# Tuning a nanobody against a Weaselvirus tail terminator

The target is the tail terminator protein of Weaselvirus, or possibly one domain of it. The site is a face of beta strands and neighboring loops, with a mix of hydrophobic, polar and charged side chains.

Target sequence: MGLLSTARQDIKETLEQNGIKAVGYNEDNILAPVAIIVPDEMYILPPANKQKMNQLNVGISVLVVASRGLKDKHADELDDLIEKVVLLLDEFMDIDYVTGPGKVSIKSQDHLGAVIHVQYQIKIGGSN

The binder is a 112-residue nanobody, with this starting sequence: EVQLVESGGGLVQAGGSLRLSCVASGITSSSYEMAWYRQPPGNERDWVATIIDDVTIYADSVKGRFTVSRDNAKNTLYLQMNSLEPEDTATYYCWDYFNRIWGQGTLVTVSS

Backbone model:
Amino acid sequence: MGLLSTARQDIKETLEQNGIKAVGYNEDNILAPVAIIVPDEMYILPPANKQKMNQLNVGISVLVVASRGLKDKHADELDDLIEKVVLLLDEFMDIDYVTGPGKVSIKSQDHLGAVIHVQYQIKIGGSN
Amino acid sequence: EVQLVESGGGLVQAGGSLRLSCVASGITSSSYEMAWYRQPPGNERDWVATIIDDVTIYADSVKGRFTVSRDNAKNTLYLQMNSLEPEDTATYYCWDYFNRIWGQGTLVTVSS
Repeated sequence: MGLLSTARQDIKETLEQNGIKAVGYNEDNILAPVAIIVPDEMYILPPANKQKMNQLNVGISVLVVASRGLKDKHADELDDLIEKVVLLLDEFMDIDYVTGPGKVSIKSQDHLGAVIHVQYQIKIGGSN
Repeated sequence: EVQLVESGGGLVQAGGSLRLSCVASGITSSSYEMAWYRQPPGNERDWVATIIDDVTIYADSVKGRFTVSRDNAKNTLYLQMNSLEPEDTATYYCWDYFNRIWGQGTLVTVSS
């Protein structure tokens, strides 16, 4: 069980328990509206406080995608999805920044989407 | 240390095309997420497009005209800019989210 895999699973479970469909990036049958959890490589970033150098900072991008279409109702849907995801993830992760709104093509269909960037801290040496 | 170097900027007439490159050095692979930003003269830096692995997302102002791609074997991010307009005049920067690094920028000037 990898530490990054656990972080992605925590995000997925949190979102799904709150009515937001969440999938991994490489799934073939992605149906919007959805949150796509993009795995980043595990890396060590200095914490804001150098006295906590026993932690891994893991960057994870969550791509939120509204239902197919580019109308005002889809923009409203995306705004609502961004807010819900940010509020849910802020409870146990650091919200870094959000990119978008913008246009995403999924299976040759246009959607509105945004990228929510979060950081997740994992203690070094905490694994079994 | 990772460094990003943009190239391919220049002067072009409206309706023309340019292809920008952003070459990463000091790493064996780019992060999953990279982006293009631009800073028009006298203005703040604006987001243009993001690529996450193979998925791209574009600002409304460039949709249908700009295409992001990358070649991980060459550690290079590309921005193909077509149907250029004077409003596209800016210094273009690449951004590597994983490494938190900006390039130095490449200037694009679009004349009427």

Residues are numbered sequentially along each chain, not by an antibody scheme. All structures and binding outcomes here are computed predictions, with no affinity measurements behind them. Each mutant is built from and compared with the parent sequence, meaning the best design so far.

## 1. Phe98 to Lys and Asn99 to Tyr

Both substitutions lie in the binder's CDR3 loop. Phe98 rests against the target's Glu41 and Tyr43, while Asn99 has no stable partner. Predicted binding is improved, and this mutant becomes the parent sequence.

Lys98 stays against Glu41 and adds a salt bridge to it, Tyr99 remains free, and the binder's Tyr97 gains contact with the target's Gly59. A positive charge plausibly suits this acidic spot, though neither substitution is tested alone.

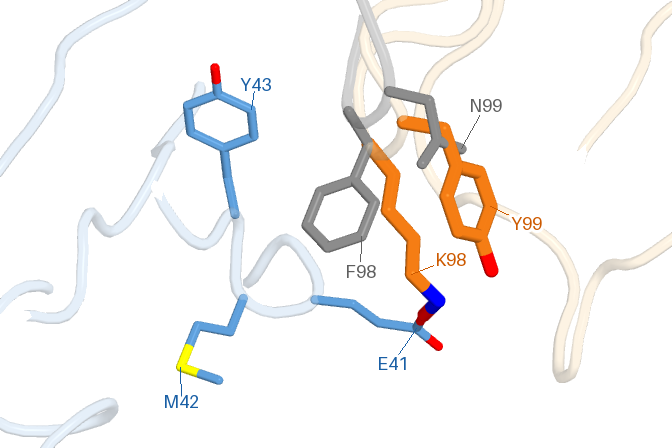
Phe98 to Lys and Asn99 to Tyr near the target's Glu41 and Tyr43, with old side chains gray, new ones orange and target residues blue. Only one of the repeated predictions is pictured each time, with dashes for its possible hydrogen bonds; the discussion ignores those that don't recur across predictions.

## 2. Lys98 to Thr and Arg100 to Val

In CDR3, Lys98 pairs with the target's Glu41, and Arg100 lies against Tyr43 while forming a salt bridge with Asp96. The mutant underperforms badly in silico and yields no reliable binding pose. Short, neutral side chains cannot replace these charge pairs, but the two losses cannot be weighed separately.

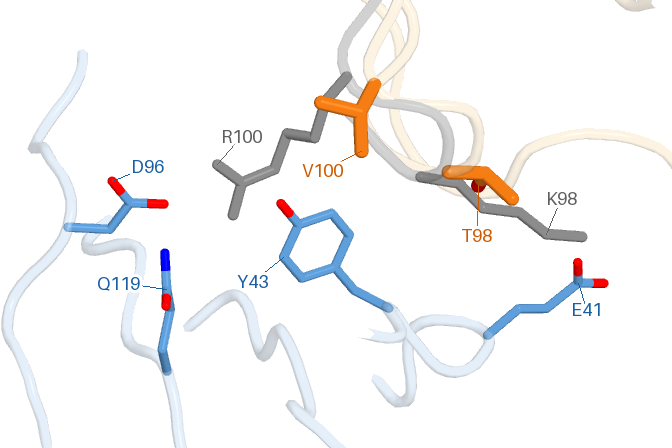
Lys98 to Thr and Arg100 to Val, overlaid on the parent's pose near the target's Glu41, Tyr43 and Asp96.

## 3. Tyr32 to Leu

Tyr32, in CDR1, sits against the target's Val38. Leucine is predicted to weaken binding greatly, and the complex cannot be modelled with confidence. Hydrophobicity alone seems insufficient here: leucine lacks both the flat ring and the hydroxyl of tyrosine.

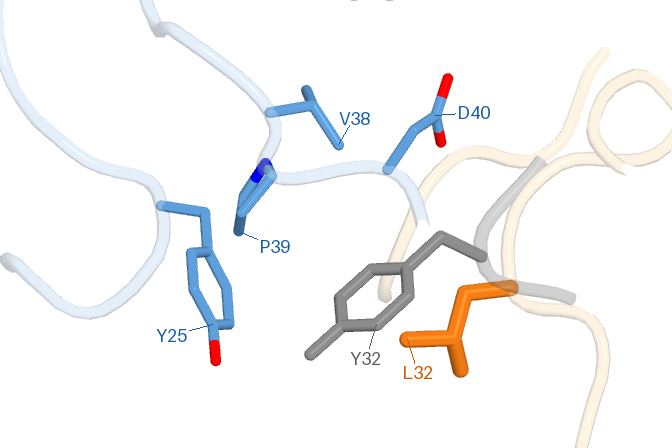
Tyr32 to Leu, overlaid on the parent's pose near the target's Tyr25, Val38 and Pro39.

## 4. Tyr32 to Trp

The same CDR1 tyrosine beside the target's Val38 now becomes a larger aromatic. This substitution is expected to reduce affinity sharply, again without a dependable pose. Together with leucine, it suggests that the position needs the particular shape or hydroxyl of tyrosine.

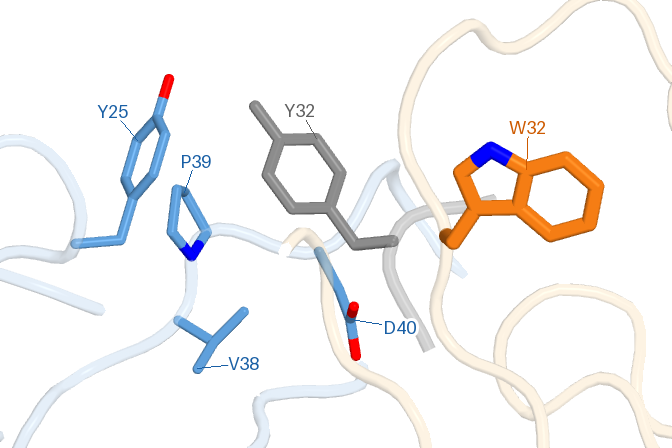
Tyr32 to Trp, overlaid on the parent's pose near the target's Tyr25, Val38 and Pro39.

## 5. Tyr97 to Gly

The binder's Tyr97, in CDR3, nestles against the target's Gly59, His117 and its own Tyr97. Glycine is predicted to be very harmful.

Gly97 only grazes the target's Asp40, and the binder's Trp95 loses its hydrogen bond to the target's Tyr97. In CDR2, Ile52 trades the target's Val115 for Leu63, and Ile57 gains Gly113. Removing the side chain with no replacement interaction probably loosens CDR3.

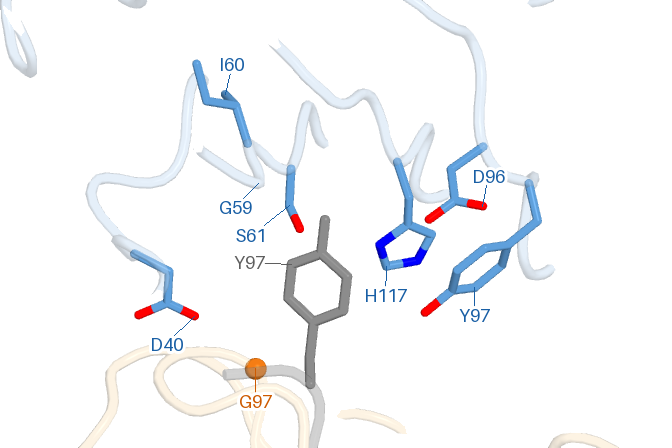
Tyr97 to Gly beside the target's Asp40, Gly59, Tyr97 and His117.

## 6. Ser29 to Asn and Trp95 to Val

Ser29 in CDR1 makes no lasting contact, while Trp95 in CDR3 hydrogen-bonds to the target's Tyr97. Predicted binding is strongly reduced, and no convincing pose emerges. Valine cannot supply that bond or the bulk of tryptophan, although the change at position 29 may contribute too.

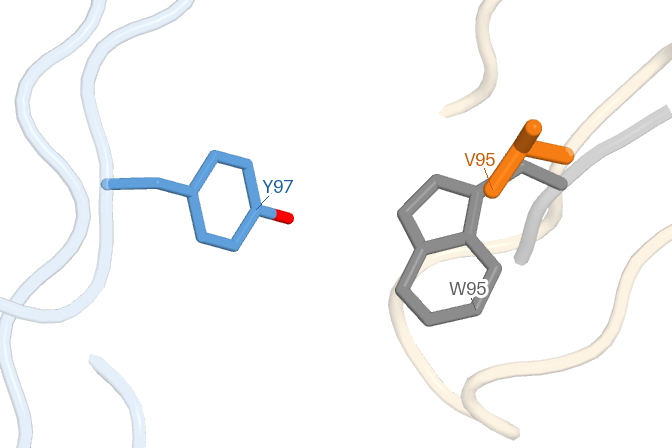
Trp95 to Val beside the target's Tyr97.

## 7. Ile57 to Val

Ile57 in CDR2 lies across the target's Gly102 and Val104, and valine shortens it by one carbon. In silico, the mutant falls far behind the parent sequence. Val57 touches the same residues, so the contacts do not explain the drop. A less complete hydrophobic fit is one possibility.

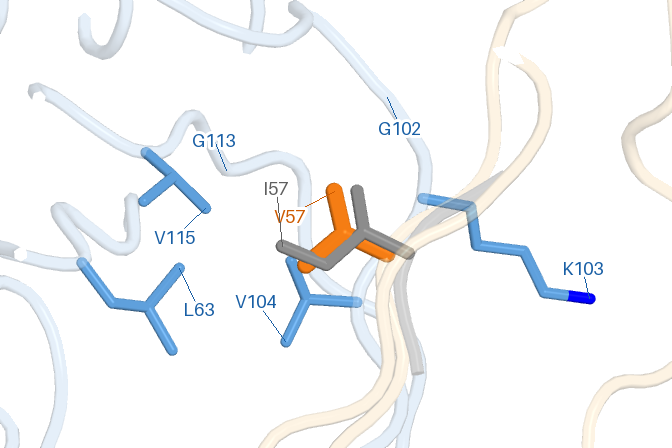
Ile57 to Val beside the target's Gly102 and Val104.

## 8. Ser30 to Arg and Tyr32 to Trp

Within CDR1, Ser30 just brushes the target's Glu41 and Tyr32 meets Val38. The pair is predicted to weaken binding severely, leaving no trustworthy pose. Trp32 does the same alone, so all this shows about Arg30 is that it offers no rescue.

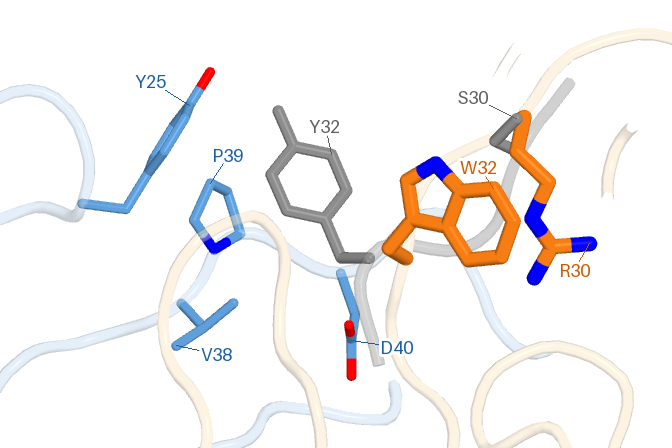
Ser30 to Arg and Tyr32 to Trp, overlaid on the parent's pose near the target's Tyr25, Val38 and Asp40.

## 9. Tyr32 to Glu and Tyr97 to Arg

The binder's Tyr32 contacts the target's Val38, and its Tyr97 contacts the target's Gly59, Tyr97 and His117. Making both charged is expected to reduce affinity drastically, and the placement of the nanobody becomes uncertain. Glutamate seems a poor partner for valine, and other replacements of Tyr32 also fare badly, so Arg97 cannot be judged separately.

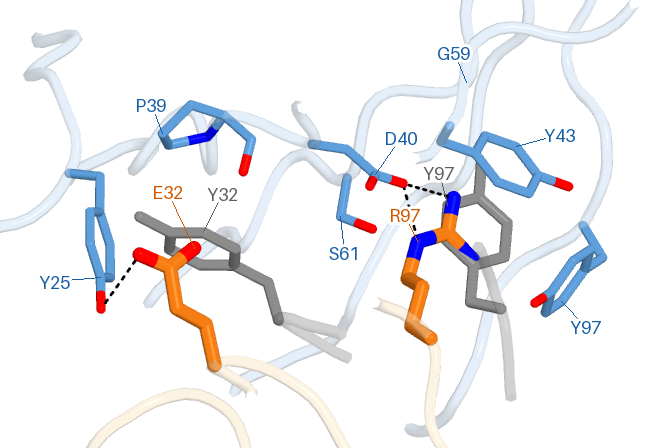
Tyr32 to Glu and Tyr97 to Arg near the target's Tyr25, Asp40, Gly59 and Tyr97.

## 10. Arg100 to Pro

Arg100 in CDR3 leans on the target's Tyr43 and pairs with Asp96. With proline, predicted binding drops steeply and no credible pose is found. Losing the salt bridge is a likely cause, shared with the Val100 mutant, and proline may also distort the backbone.

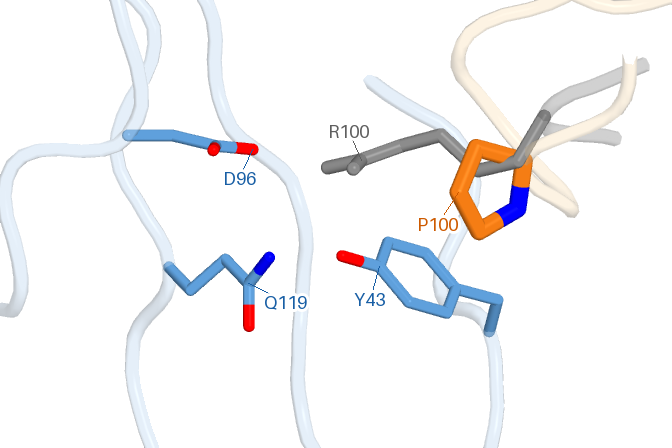
Arg100 to Pro near the target's Tyr43, Asp96 and Gln119.

## 11. Ser29 to Tyr

Ser29 in CDR1 has no persistent contact with the target. Tyrosine here is predicted to be highly harmful, and the model settles on no clear pose. No lost contact accounts for this. CDR1 may need a small residue here to keep its shape, which would also implicate the earlier Asn29.

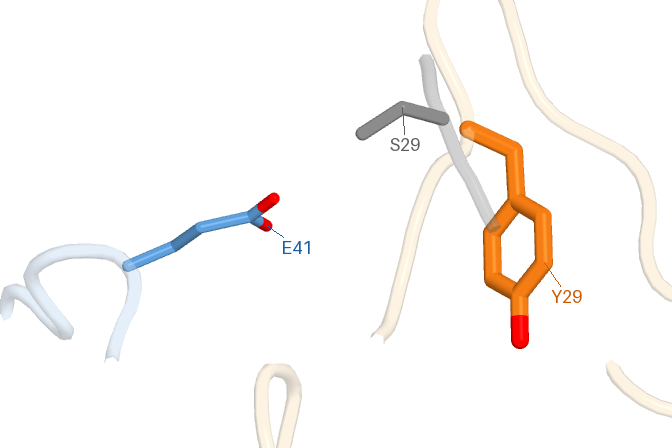
Ser29 to Tyr, shown with the target's Glu41.

## 12. Val55 to Phe and Tyr97 to Asn

Val55 in CDR2 hardly reaches the target's Leu63 and Val104. The binder's Tyr97 rests on the target's Gly59, Tyr97 and His117. This mutant outperforms the parent sequence in silico and replaces it.

Phe55 spreads over the target's Ile30, Ile36, Leu63 and Ile106, while Asn97 hydrogen-bonds to the target's Asp40 and Tyr97. The binder's Ile52 loses touch with Val115. The larger ring appears to fill a hydrophobic patch, and asparagine, unlike glycine, offers polar bonds in exchange for the lost packing. Either substitution, or both, could drive the gain.

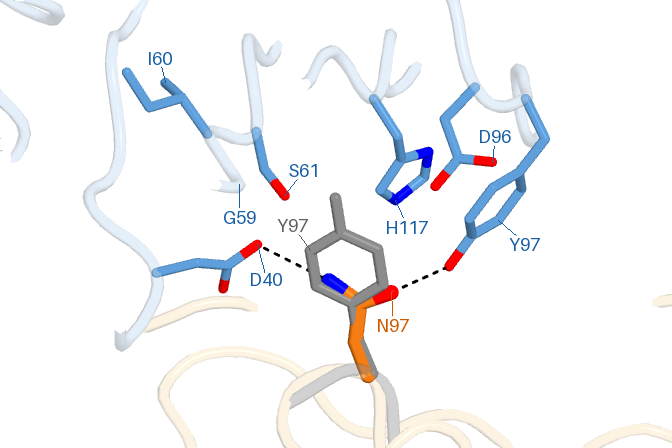
Tyr97 to Asn beside the target's Asp40, Tyr97 and His117.

## 13. Asp54 to Arg

Asp54 in CDR2 forms no steady interaction with the target. Arginine is expected to enhance affinity, and the mutant becomes the new parent sequence.

Arg54 hydrogen-bonds to the backbone of the target's Tyr25 and Glu27. Its long side chain can donate bonds that aspartate cannot, and its charge probably suits this acidic loop. The gain comes even though the binder's Lys98 loses its salt bridge to Glu41 and its Glu33 now lies near the target's like-charged Asp40.

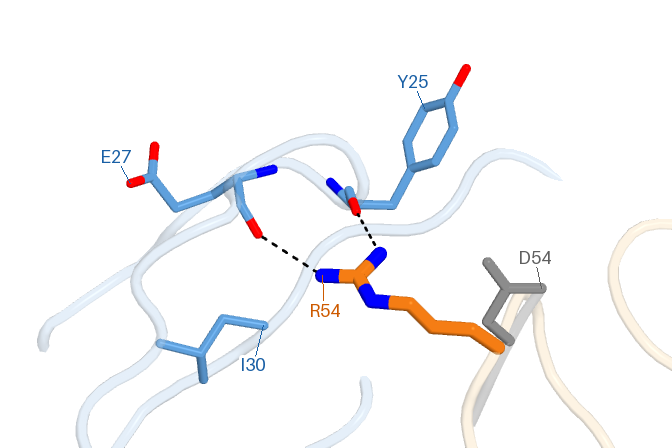
Asp54 to Arg beside the target's Tyr25, Glu27 and Ile30.

## 14. Ile52 to Leu and Asp53 to Ile

In CDR2, Ile52 contacts the target's Val38, and Asp53 skims Tyr25. Predicted binding is essentially unchanged, so the parent sequence is kept.

Leu52 touches the target's Val38, Ser61 and Val115, and Ile53 settles against Tyr25 and Val38. Extra contacts need not bring extra benefit. These may add little, or one substitution may offset the other.

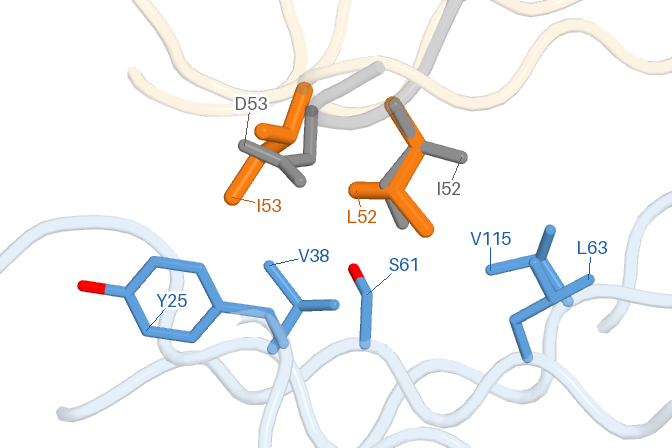
Ile52 to Leu and Asp53 to Ile near the target's Tyr25, Val38, Ser61 and Val115.

## 15. Glu33 to Thr

Glu33 in CDR1 hydrogen-bonds to the target's Ser61 and His117 and lies against the histidine, but it is also close to the negative Asp40. Threonine is predicted to weaken binding substantially.

The nanobody adopts a different pose, with Thr33 against the target's Leu88 and a backbone hydrogen bond to Glu91. The glutamate's bonds apparently help fix the original orientation and outweigh the nearby repulsion.

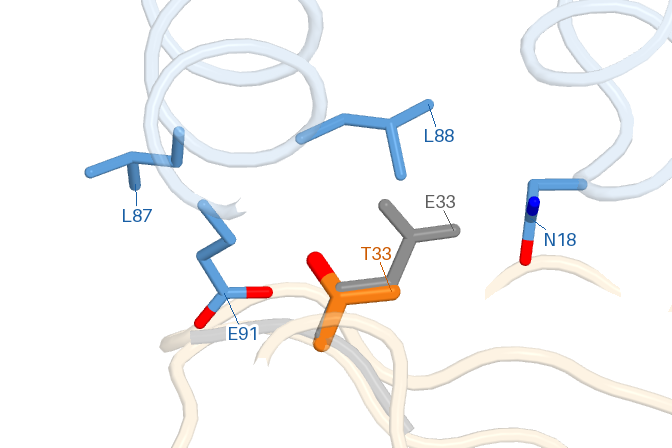
Glu33 to Thr, with the earlier binder overlaid on the new pose near the target's Leu88 and Glu91.

## 16. Ile57 to Lys and Arg100 to Asn

Ile57 in CDR2 covers the target's Gly102 and Val104, and Arg100 in CDR3 pairs with Asp96. Predicted binding is greatly reduced, with no well-defined pose. Lysine brings a charge to a nonpolar contact, and asparagine cannot form the salt bridge. Both positions are sensitive on their own, so either could be responsible.

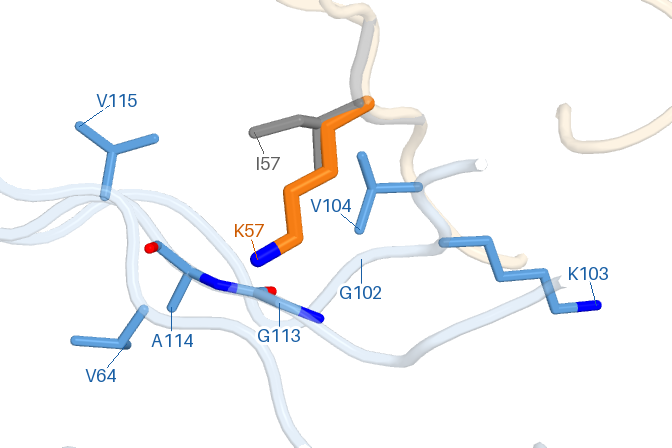
Ile57 to Lys, overlaid on the parent's pose near the target's Gly102, Lys103 and Val104.

## 17. Glu33 to Met and Tyr58 to Phe

Glu33 in CDR1 bonds to the target's Ser61 and His117, close to Asp40. Tyr58 in CDR2 makes a backbone-to-backbone hydrogen bond with the target's Lys103. The mutant underperforms by a wide margin in silico, and its pose is unresolved.

Phenylalanine could in principle keep the backbone bond, whereas methionine lacks the carboxylate. That points toward position 33, as the threonine mutant does, without clearing Phe58.

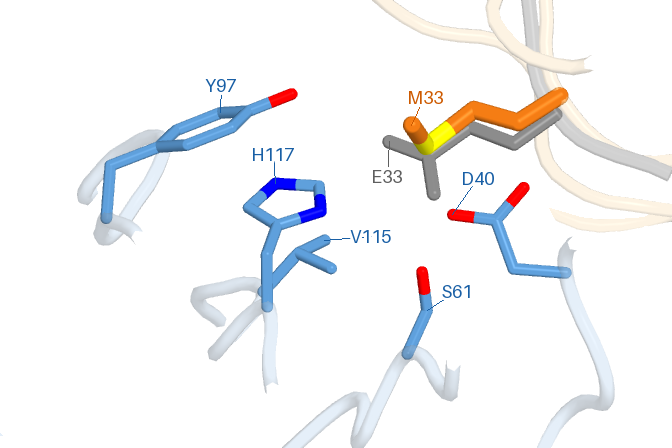
Glu33 to Met near the target's Asp40, Ser61 and His117.

## The resulting design

The best design is mutant 13, which carries Asp54 to Arg, Val55 to Phe, Tyr97 to Asn, Phe98 to Lys and Asn99 to Tyr. Its predicted binding is far better than that of the starting nanobody, and its interface is modelled with confidence.

Final sequence: EVQLVESGGGLVQAGGSLRLSCVASGITSSSYEMAWYRQPPGNERDWVATIIDRFTIYADSVKGRFTVSRDNAKNTLYLQMNSLEPEDTATYYCWDNKYRIWGQGTLVTVSS

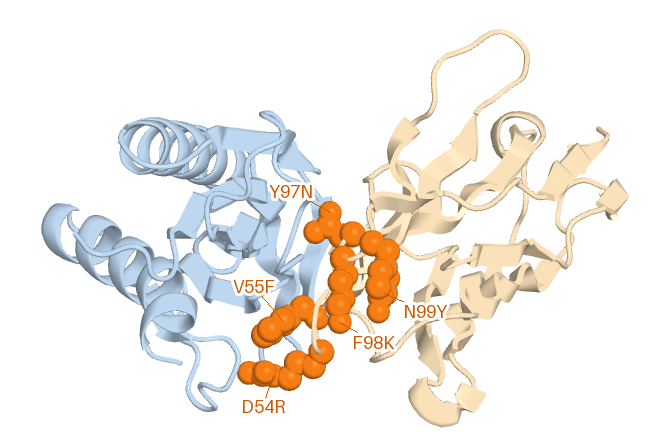
The final complex, with the target pale blue, the binder pale orange and side chains that differ from the start as orange spheres.

## What this target wants from a binder

The predictions favor a polar center. The binder's Glu33 bonds to the target's Ser61 and His117, Trp95 to the target's Tyr97, and Asn97 to that tyrosine and Asp40. At the edges, they favor arginine at binder position 100 for the target's Asp96, and at 54 for the backbone of Tyr25 and Glu27. Lys98 and Tyr99 are carried along without steady final contacts, so their value is less certain.

The hydrophobic surface appears to want closely fitted side chains. The binder's Phe55 covers the target's Ile36, Leu63 and Ile106, and Ile57 covers Gly102 and Val104. The binder's Tyr32 lies on the target's Tyr25, Val38 and Pro39, and also hydrogen-bonds to Tyr25. The evidence for Phe55, Asn97 and Trp95 comes only from paired substitutions. In the framework, Trp47 rests on the target's Thr99, Gly100 and Gly102, and Asp60 pairs with Lys103, though neither is varied.

The predictions argue against replacing the binder's Tyr32, Glu33 or Arg100, shortening Ile57, putting glycine at 97 or adding bulk at 29. Positions 52 and 53 tolerate the hydrophobic pair tried, but with no predicted gain.